# A nanobody against an FAD-linked oxidase N-terminal domain

The starting design is a nanobody that lies across the strands of its target, an FAD-linked oxidase N-terminal domain-containing protein from a marine sediment metagenome. The structures and binding effects here are all computed, and experiments might show something different.

Target, possibly one domain of the protein: MSGIKVTLHRIPNDEVLPIIRVFEQANYWEFLVNSAKTTNLRIVGGGTGYNLLAEFAADAVESVEFI

Starting nanobody, numbered sequentially rather than by an antibody scheme: QVQLQESGGGLVQAGGSLRLSCAASGNIFNVKIMGWYRQAPGKERELVASIFVGGLTSYADSVKGRFTISRDNAKNTVYLQMNSLKPEDTAVYYCAAIEFDYGIVRPGEEEFVDYWGQGTQVTVSS

This is the structural model for those sequences.
Amino acid sequence: MSGIKVTLHRIPNDEVLPIIRVFEQANYWEFLVNSAKTTNLRIVGGGTGYNLLAEFAADAVESVEFI
Amino acid sequence: QVQLQESGGGLVQAGGSLRLSCAASGNIFNVKIMGWYRQAPGKERELVASIFVGGLTSYADSVKGRFTISRDNAKNTVYLQMNSLKPEDTAVYYCAAIEFDYGIVRPGEEEFVDYWGQGTQVTVSS
């Protein structure tokens, strides 16, 4: 159940490898649309209370998955 | 109101493939996430795959590497390509759509789903 991998988009026509971020203590993800109408992907860890581990612009993310 | 119409279910041998389709119609302006849930007999409905309007995808661990979700924005249709099917994939598959304009949404929690399709049966025989 633990562990989330985030794969970020590569820039078109750029040979740089995709950026992969792994959050082994992550418990779930969620989307937030803020007041400026931009959407973020939030990676949330376990434990009591809200434990934000990372936040990405959703349009920069190719995929999110449990590992 | 949004209407979701699934198709593509059926009976298939283990190791086979199926492709599910879900066409969305109606007032779809705020539909930002579409996806597939499934419910096996005696079990709770679970998220299988989802796709965000910007292309971001997610998959349940049990289907990763075997299933692919995709979206045709011109047709407002999402697809689930299901390969290497197993008997445990047997379930009713539901198309789901989530509207949001502001706030937090967790696609893995079915209470966030705003619209459901009627369901299409997938049966995988051994």

The binder's CDR3 runs along the target strand from Tyr28 to Asn34, with Gly103 and Val105 hydrogen-bonding, backbone to backbone, to target Val33 and Phe31. In CDR2, Thr57 pairs similarly with target Glu62 and Val64, while framework Lys64 reaches target Glu65 and Phe66. Between the paired segments, binder Ile33, Phe52, Leu56 and Pro107 gather around target Phe31.

Each step substitutes binder residues in the baseline, the best design so far.

## Step 1

Three substitutions come together: serine 58 to leucine, valine 105 to serine and arginine 106 to methionine. Ser58 touches target Trp29 and Val64, Val105 pairs with target Phe31, and Arg106 lies against target Tyr28 and forms a salt bridge with Glu30.

The predicted verdict is destabilizing for binding. The variant cannot be placed reliably, and although the missing charge at 106 is a suspect, no substitution can be singled out.

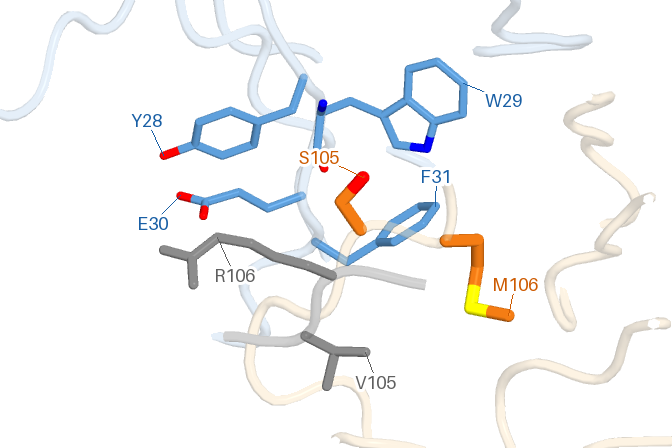
Valine 105 to serine and arginine 106 to methionine, overlaid on the earlier pose near target Tyr28 to Phe31, with old side chains gray, new ones orange and target residues blue. In every panel, a dashed line is a polar contact in that particular model; the discussion ignores those that don't recur across predictions.

## Step 2

Phenylalanine 52 to tyrosine alters a CDR2 ring that rests against target Phe31, Thr39 and Ala58.

This is a predicted gain for binding, and Tyr52 joins the baseline. The ring keeps its neighbors and adds a hydrogen bond to target Thr39, while binder Lys64 gains a salt bridge with target Glu65. The hydroxyl probably helps by finding a polar partner without sacrificing aromatic packing.

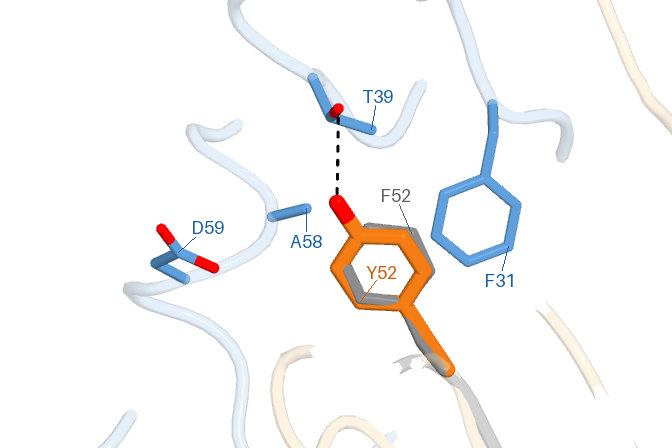
Phenylalanine 52 to tyrosine, with target Phe31, Thr39, Ala58 and Asp59.

## Step 3

Isoleucine 104 to tryptophan enlarges a side chain that sits against target Glu30 and Leu32.

The complex is predicted to be much looser than the baseline's. No dependable arrangement emerges; perhaps the indole is too bulky to let the strands pair.

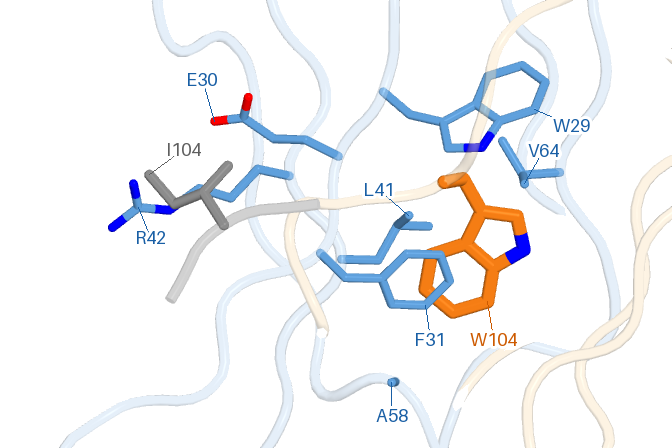
Isoleucine 104 to tryptophan, overlaid on the earlier pose near target Trp29, Glu30 and Phe31.

## Step 4

Next is valine 105 to methionine, at a residue whose backbone bonds to target Phe31.

The model judges it strongly destabilizing for binding. Met105 only grazes target Glu30 and Phe31, and the nanobody shifts. Binder Ile33 and Tyr52 find new partners, but Thr57 loses its pairing with target Glu62 and Val64. A long side chain here plausibly pushes both paired segments out of alignment.

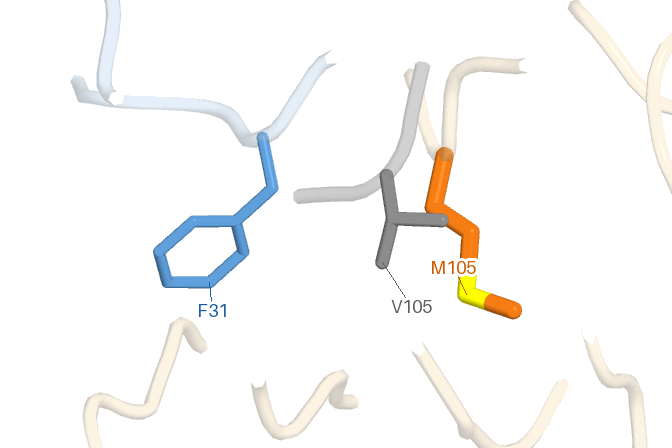
Valine 105 to methionine, beside target Phe31.

## Step 5

Isoleucine 104 to lysine puts a positive charge on the residue touching target Glu30 and Leu32.

The substitution is a large predicted loss, and the binder's position becomes uncertain. A nearby glutamate is evidently not enough to suit lysine. With the tryptophan result, this suggests that isoleucine's compact, branched, nonpolar shape matters.

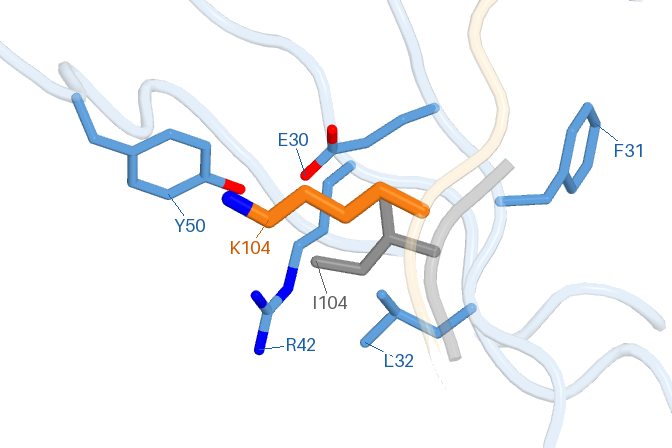
Isoleucine 104 to lysine, with target Glu30, Leu32 and Arg42.

## Step 6

This variant combines phenylalanine 100 to alanine, isoleucine 104 to histidine and arginine 106 to tyrosine. The original residues contact, respectively, target Phe31 and Val33, Glu30 and Leu32, and Tyr28 and Glu30.

Its modelled complex is likely far looser than the baseline's, with no trustworthy docking. Nonpolar packing and a salt bridge are given up together, so the blame cannot be divided.

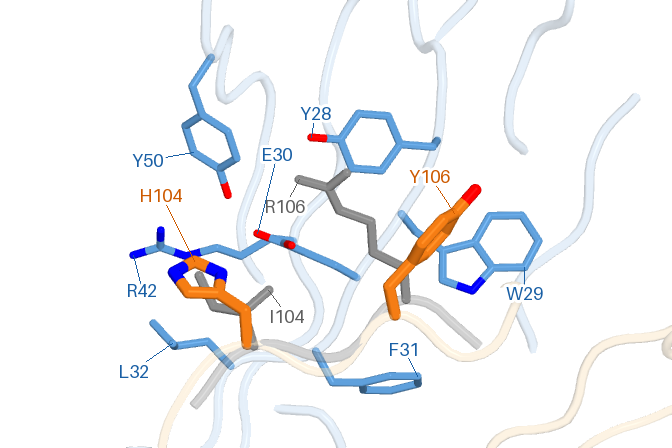
Isoleucine 104 to histidine and arginine 106 to tyrosine, near target Tyr28 to Leu32.

## Step 7

Arginine 106 to glutamate reverses the charge of the residue that touches target Tyr28 and bridges to Glu30.

The computed verdict is severely destabilizing, and the model settles on no clear binding mode. Removing the salt bridge probably does the damage, perhaps compounded by repulsion from target Glu30.

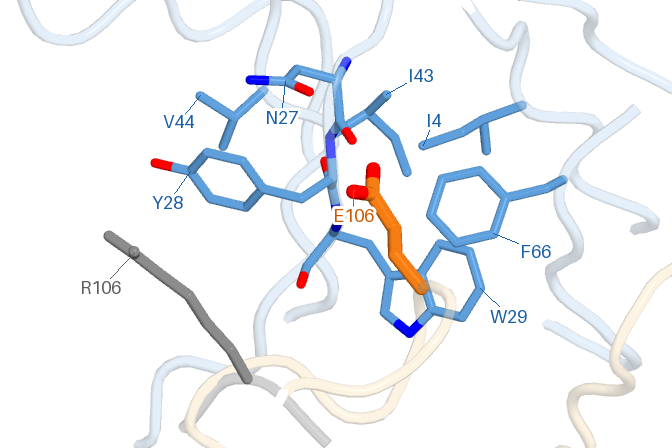
Arginine 106 to glutamate, overlaid on the earlier pose near target Asn27, Tyr28 and Trp29.

## Step 8

Aspartate 101 to tryptophan changes a residue that began in a salt bridge with target Lys37 but now only brushes it and Val33.

The substitution is predicted to be about neutral for binding, so the baseline keeps aspartate. Trp101 merely skims target Val33, suggesting that the position is too peripheral for a large ring to matter.

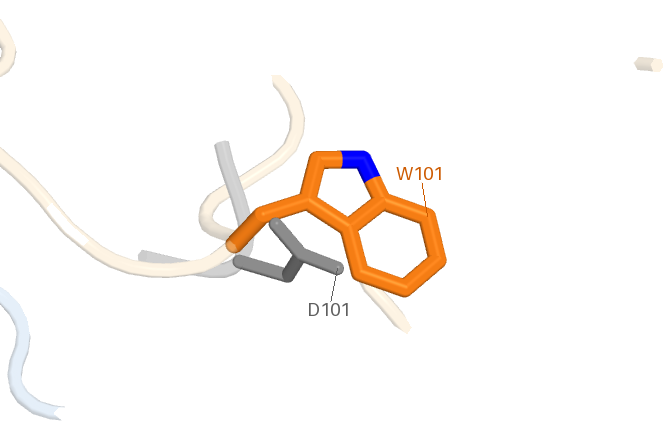
Aspartate 101 to tryptophan, with no target residue close enough to be drawn.

## Step 9

Glycine 108 to arginine adds a side chain where CDR3 has no consistent contact with the target.

The complex is expected to be tighter than the baseline's, and Arg108 is carried forward. It lies against target Trp29 and Phe66. Arginine's long stem and flat guanidinium group suit aromatic surfaces, so the benefit probably comes from covering these rings.

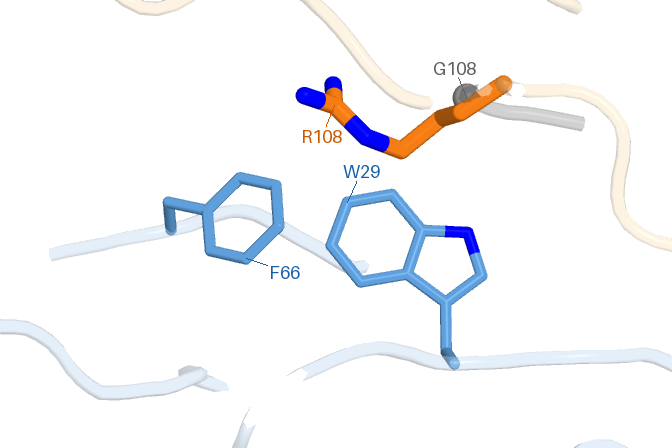
Glycine 108 to arginine, with target Trp29 and Phe66.

## Step 10

Here aspartate 101 to arginine accompanies valine 105 to alanine and arginine 106 to asparagine. Asp101 hardly reaches target Val33, Val105 pairs with target Phe31, and Arg106 contacts target Tyr28 and Glu30.

The set is predicted to destabilize binding. Arg101 stays marginal and Ala105 preserves the backbone pairing, but Asn106 makes no salt bridge and only grazes target Trp29. Binder Phe100 also leaves target Phe31 and Thr39. The lost bridge is a plausible cause, though it is not isolated here.

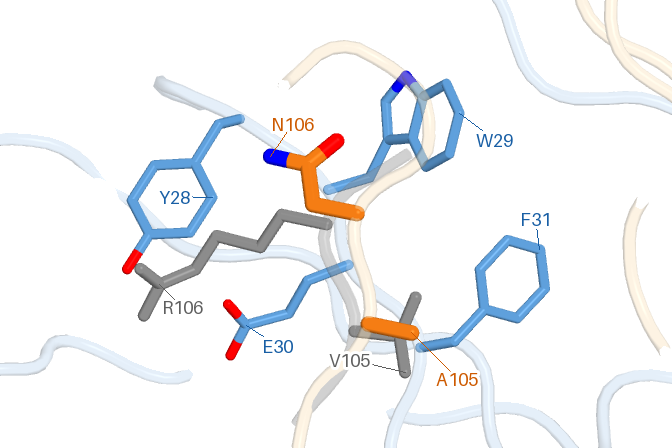
Arginine 106 to asparagine and valine 105 to alanine, beside target Tyr28 to Phe31.

## Step 11

Isoleucine 104 to tyrosine offers target Glu30 and Leu32 a phenol in place of their aliphatic neighbor.

This is a heavy loss for predicted binding, with no convincing placement. As neither aromatic rings nor lysine can stand in, the site seems to depend on isoleucine's shape and strand-forming tendency.

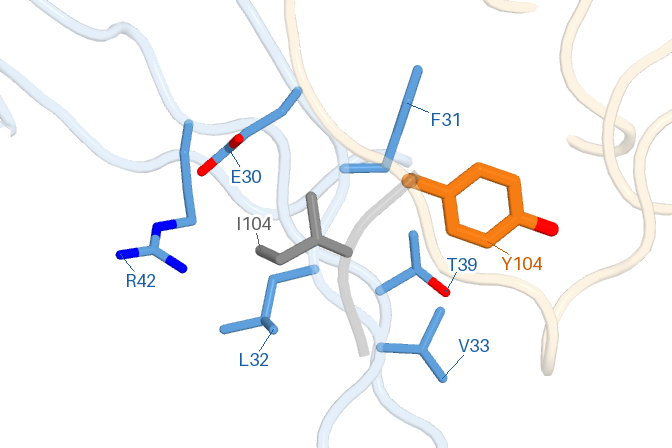
Isoleucine 104 to tyrosine, overlaid on the earlier pose near target Glu30, Phe31 and Leu32.

## Step 12

Glycine 103 to leucine adds bulk at the residue whose backbone pairs with target Val33.

The modelled complex is likely looser than the baseline's. The pairing survives, but neighboring binder Tyr102 loses target Asn34 and Ser35. Tyr52's hydrogen bond to target Thr39, which comes and goes between models, reappears without compensating. Glycine may allow a bend that keeps residue 102 against the target.

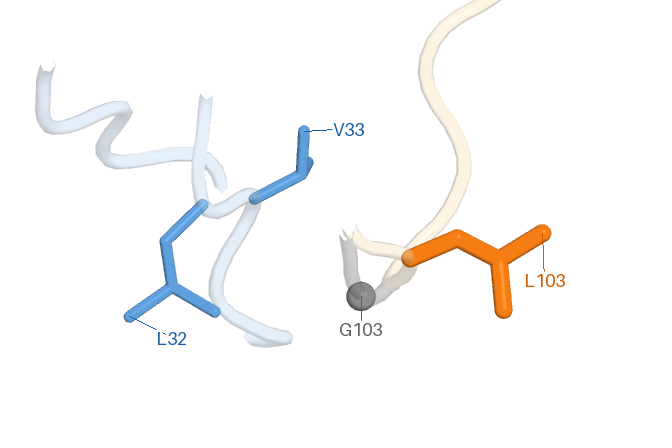
Glycine 103 to leucine, with target Leu32 and Val33.

## Step 13

Leucine 56 to valine shortens a CDR2 side chain in contact with target Phe31 and Val61.

The prediction is strongly destabilizing for binding. Val56 retains those neighbors and adds target Ser63, so the contacts do not explain the result. Leucine may simply fill the space better.

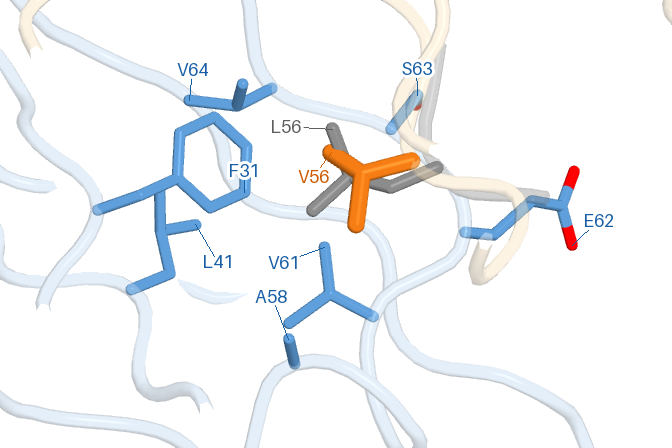
Leucine 56 to valine, with target Phe31, Leu41, Val61 and Ser63.

## Step 14

Proline 107 to alanine removes a ring that leans on target Phe31.

The substitution is a major predicted loss and leaves the docking unresolved. Proline probably both covers the aromatic side chain and holds CDR3 in shape.

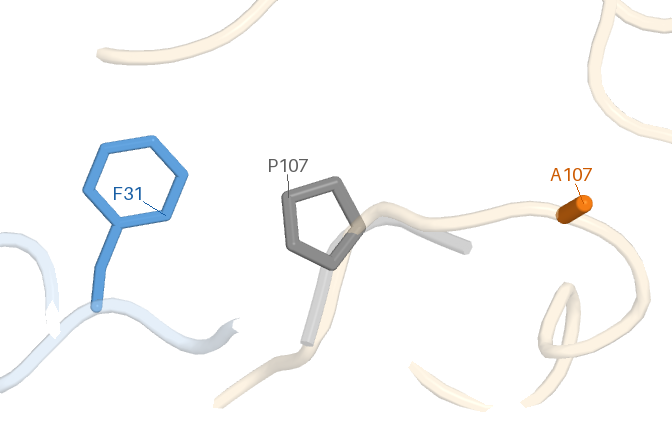
Proline 107 to alanine, overlaid on the earlier pose beside target Phe31.

## Step 15

This step combines serine 58 to tyrosine, tyrosine 102 to glutamate and glutamate 110 to proline. Ser58 now hydrogen-bonds to the backbone of target Val64, Tyr102 touches target Asn34, Ser35 and Lys37, and Glu110 has no lasting target contact.

The complex is predicted to be tighter, and all three enter the baseline. Tyr58 spreads over target Trp29, Val64 and Phe66, Glu102 keeps Asn34 and Ser35, and Pro110 stays out of contact. Binder Leu56 also gains target Leu41, and Pro107 gains Trp29. Fuller coverage of the aromatic patch is an attractive explanation, but no substitution is tested alone.

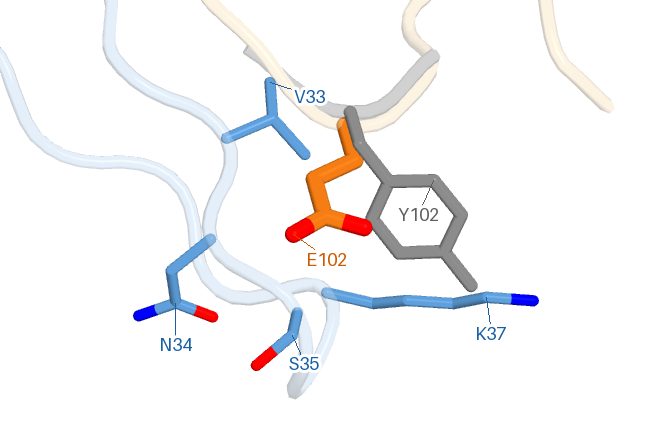
Tyrosine 102 to glutamate, with target Val33, Asn34, Ser35 and Lys37.

## Step 16

Arginine 106 to tryptophan puts an indole in place of the salt-bridge partner of target Glu30.

The computed verdict is sharply destabilizing, with no credible placement. Every variant lacking this arginine fares worse, which suggests that its charge and reach are hard to replace.

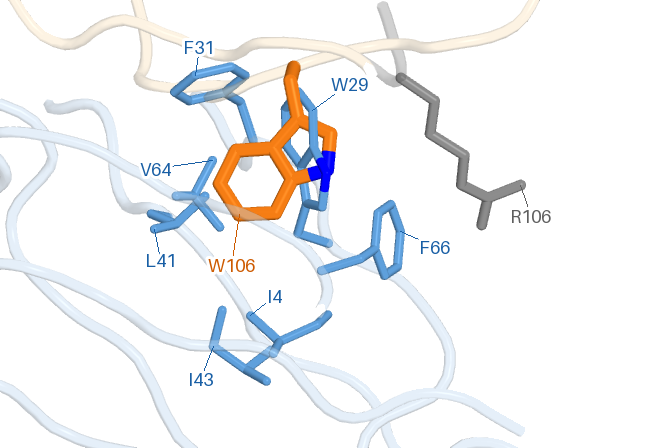
Arginine 106 to tryptophan, overlaid on the earlier pose near target Trp29, Phe31 and Phe66.

## The resulting design

The best design comes from step 15, carrying Tyr52, Tyr58, Glu102, Arg108 and Pro110. It is predicted to bind far better than the start, through a confidently modelled interface.

Its sequence: QVQLQESGGGLVQAGGSLRLSCAASGNIFNVKIMGWYRQAPGKERELVASIYVGGLTYYADSVKGRFTISRDNAKNTVYLQMNSLKPEDTAVYYCAAIEFDEGIVRPREPEFVDYWGQGTQVTVSS

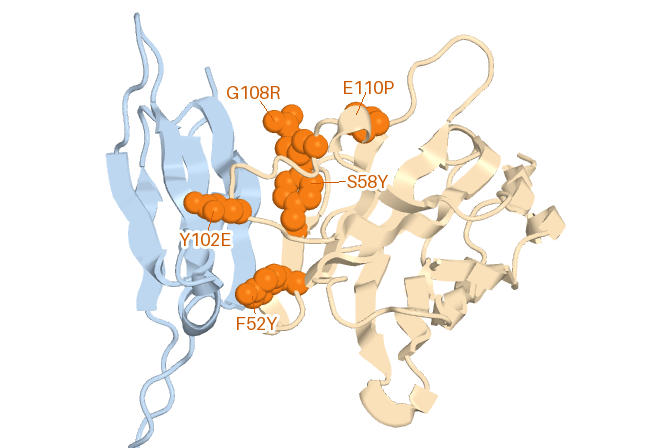
The final complex, with the target pale blue, the binder pale orange and side chains that differ from the start as orange spheres.

## What this target wants

The predictions favor a binder that pairs with both target strands, through Thr57 in CDR2 and Gly103 and Val105 in CDR3. Around target Phe31, they favor tyrosine at binder position 52, leucine at 56 and proline at 107. Target Glu30 and Leu32 suit isoleucine at 104, with arginine at 106 supplying the salt bridge. The patch at target Trp29 and Phe66 rewards arginine at 108 and, less certainly, tyrosine at 58.

The models argue against added bulk at binder positions 103 and 105, aromatics or lysine at 104, trimming Leu56 or Pro107, and removing the positive charge at 106. A large ring at peripheral position 101 offers no predicted benefit.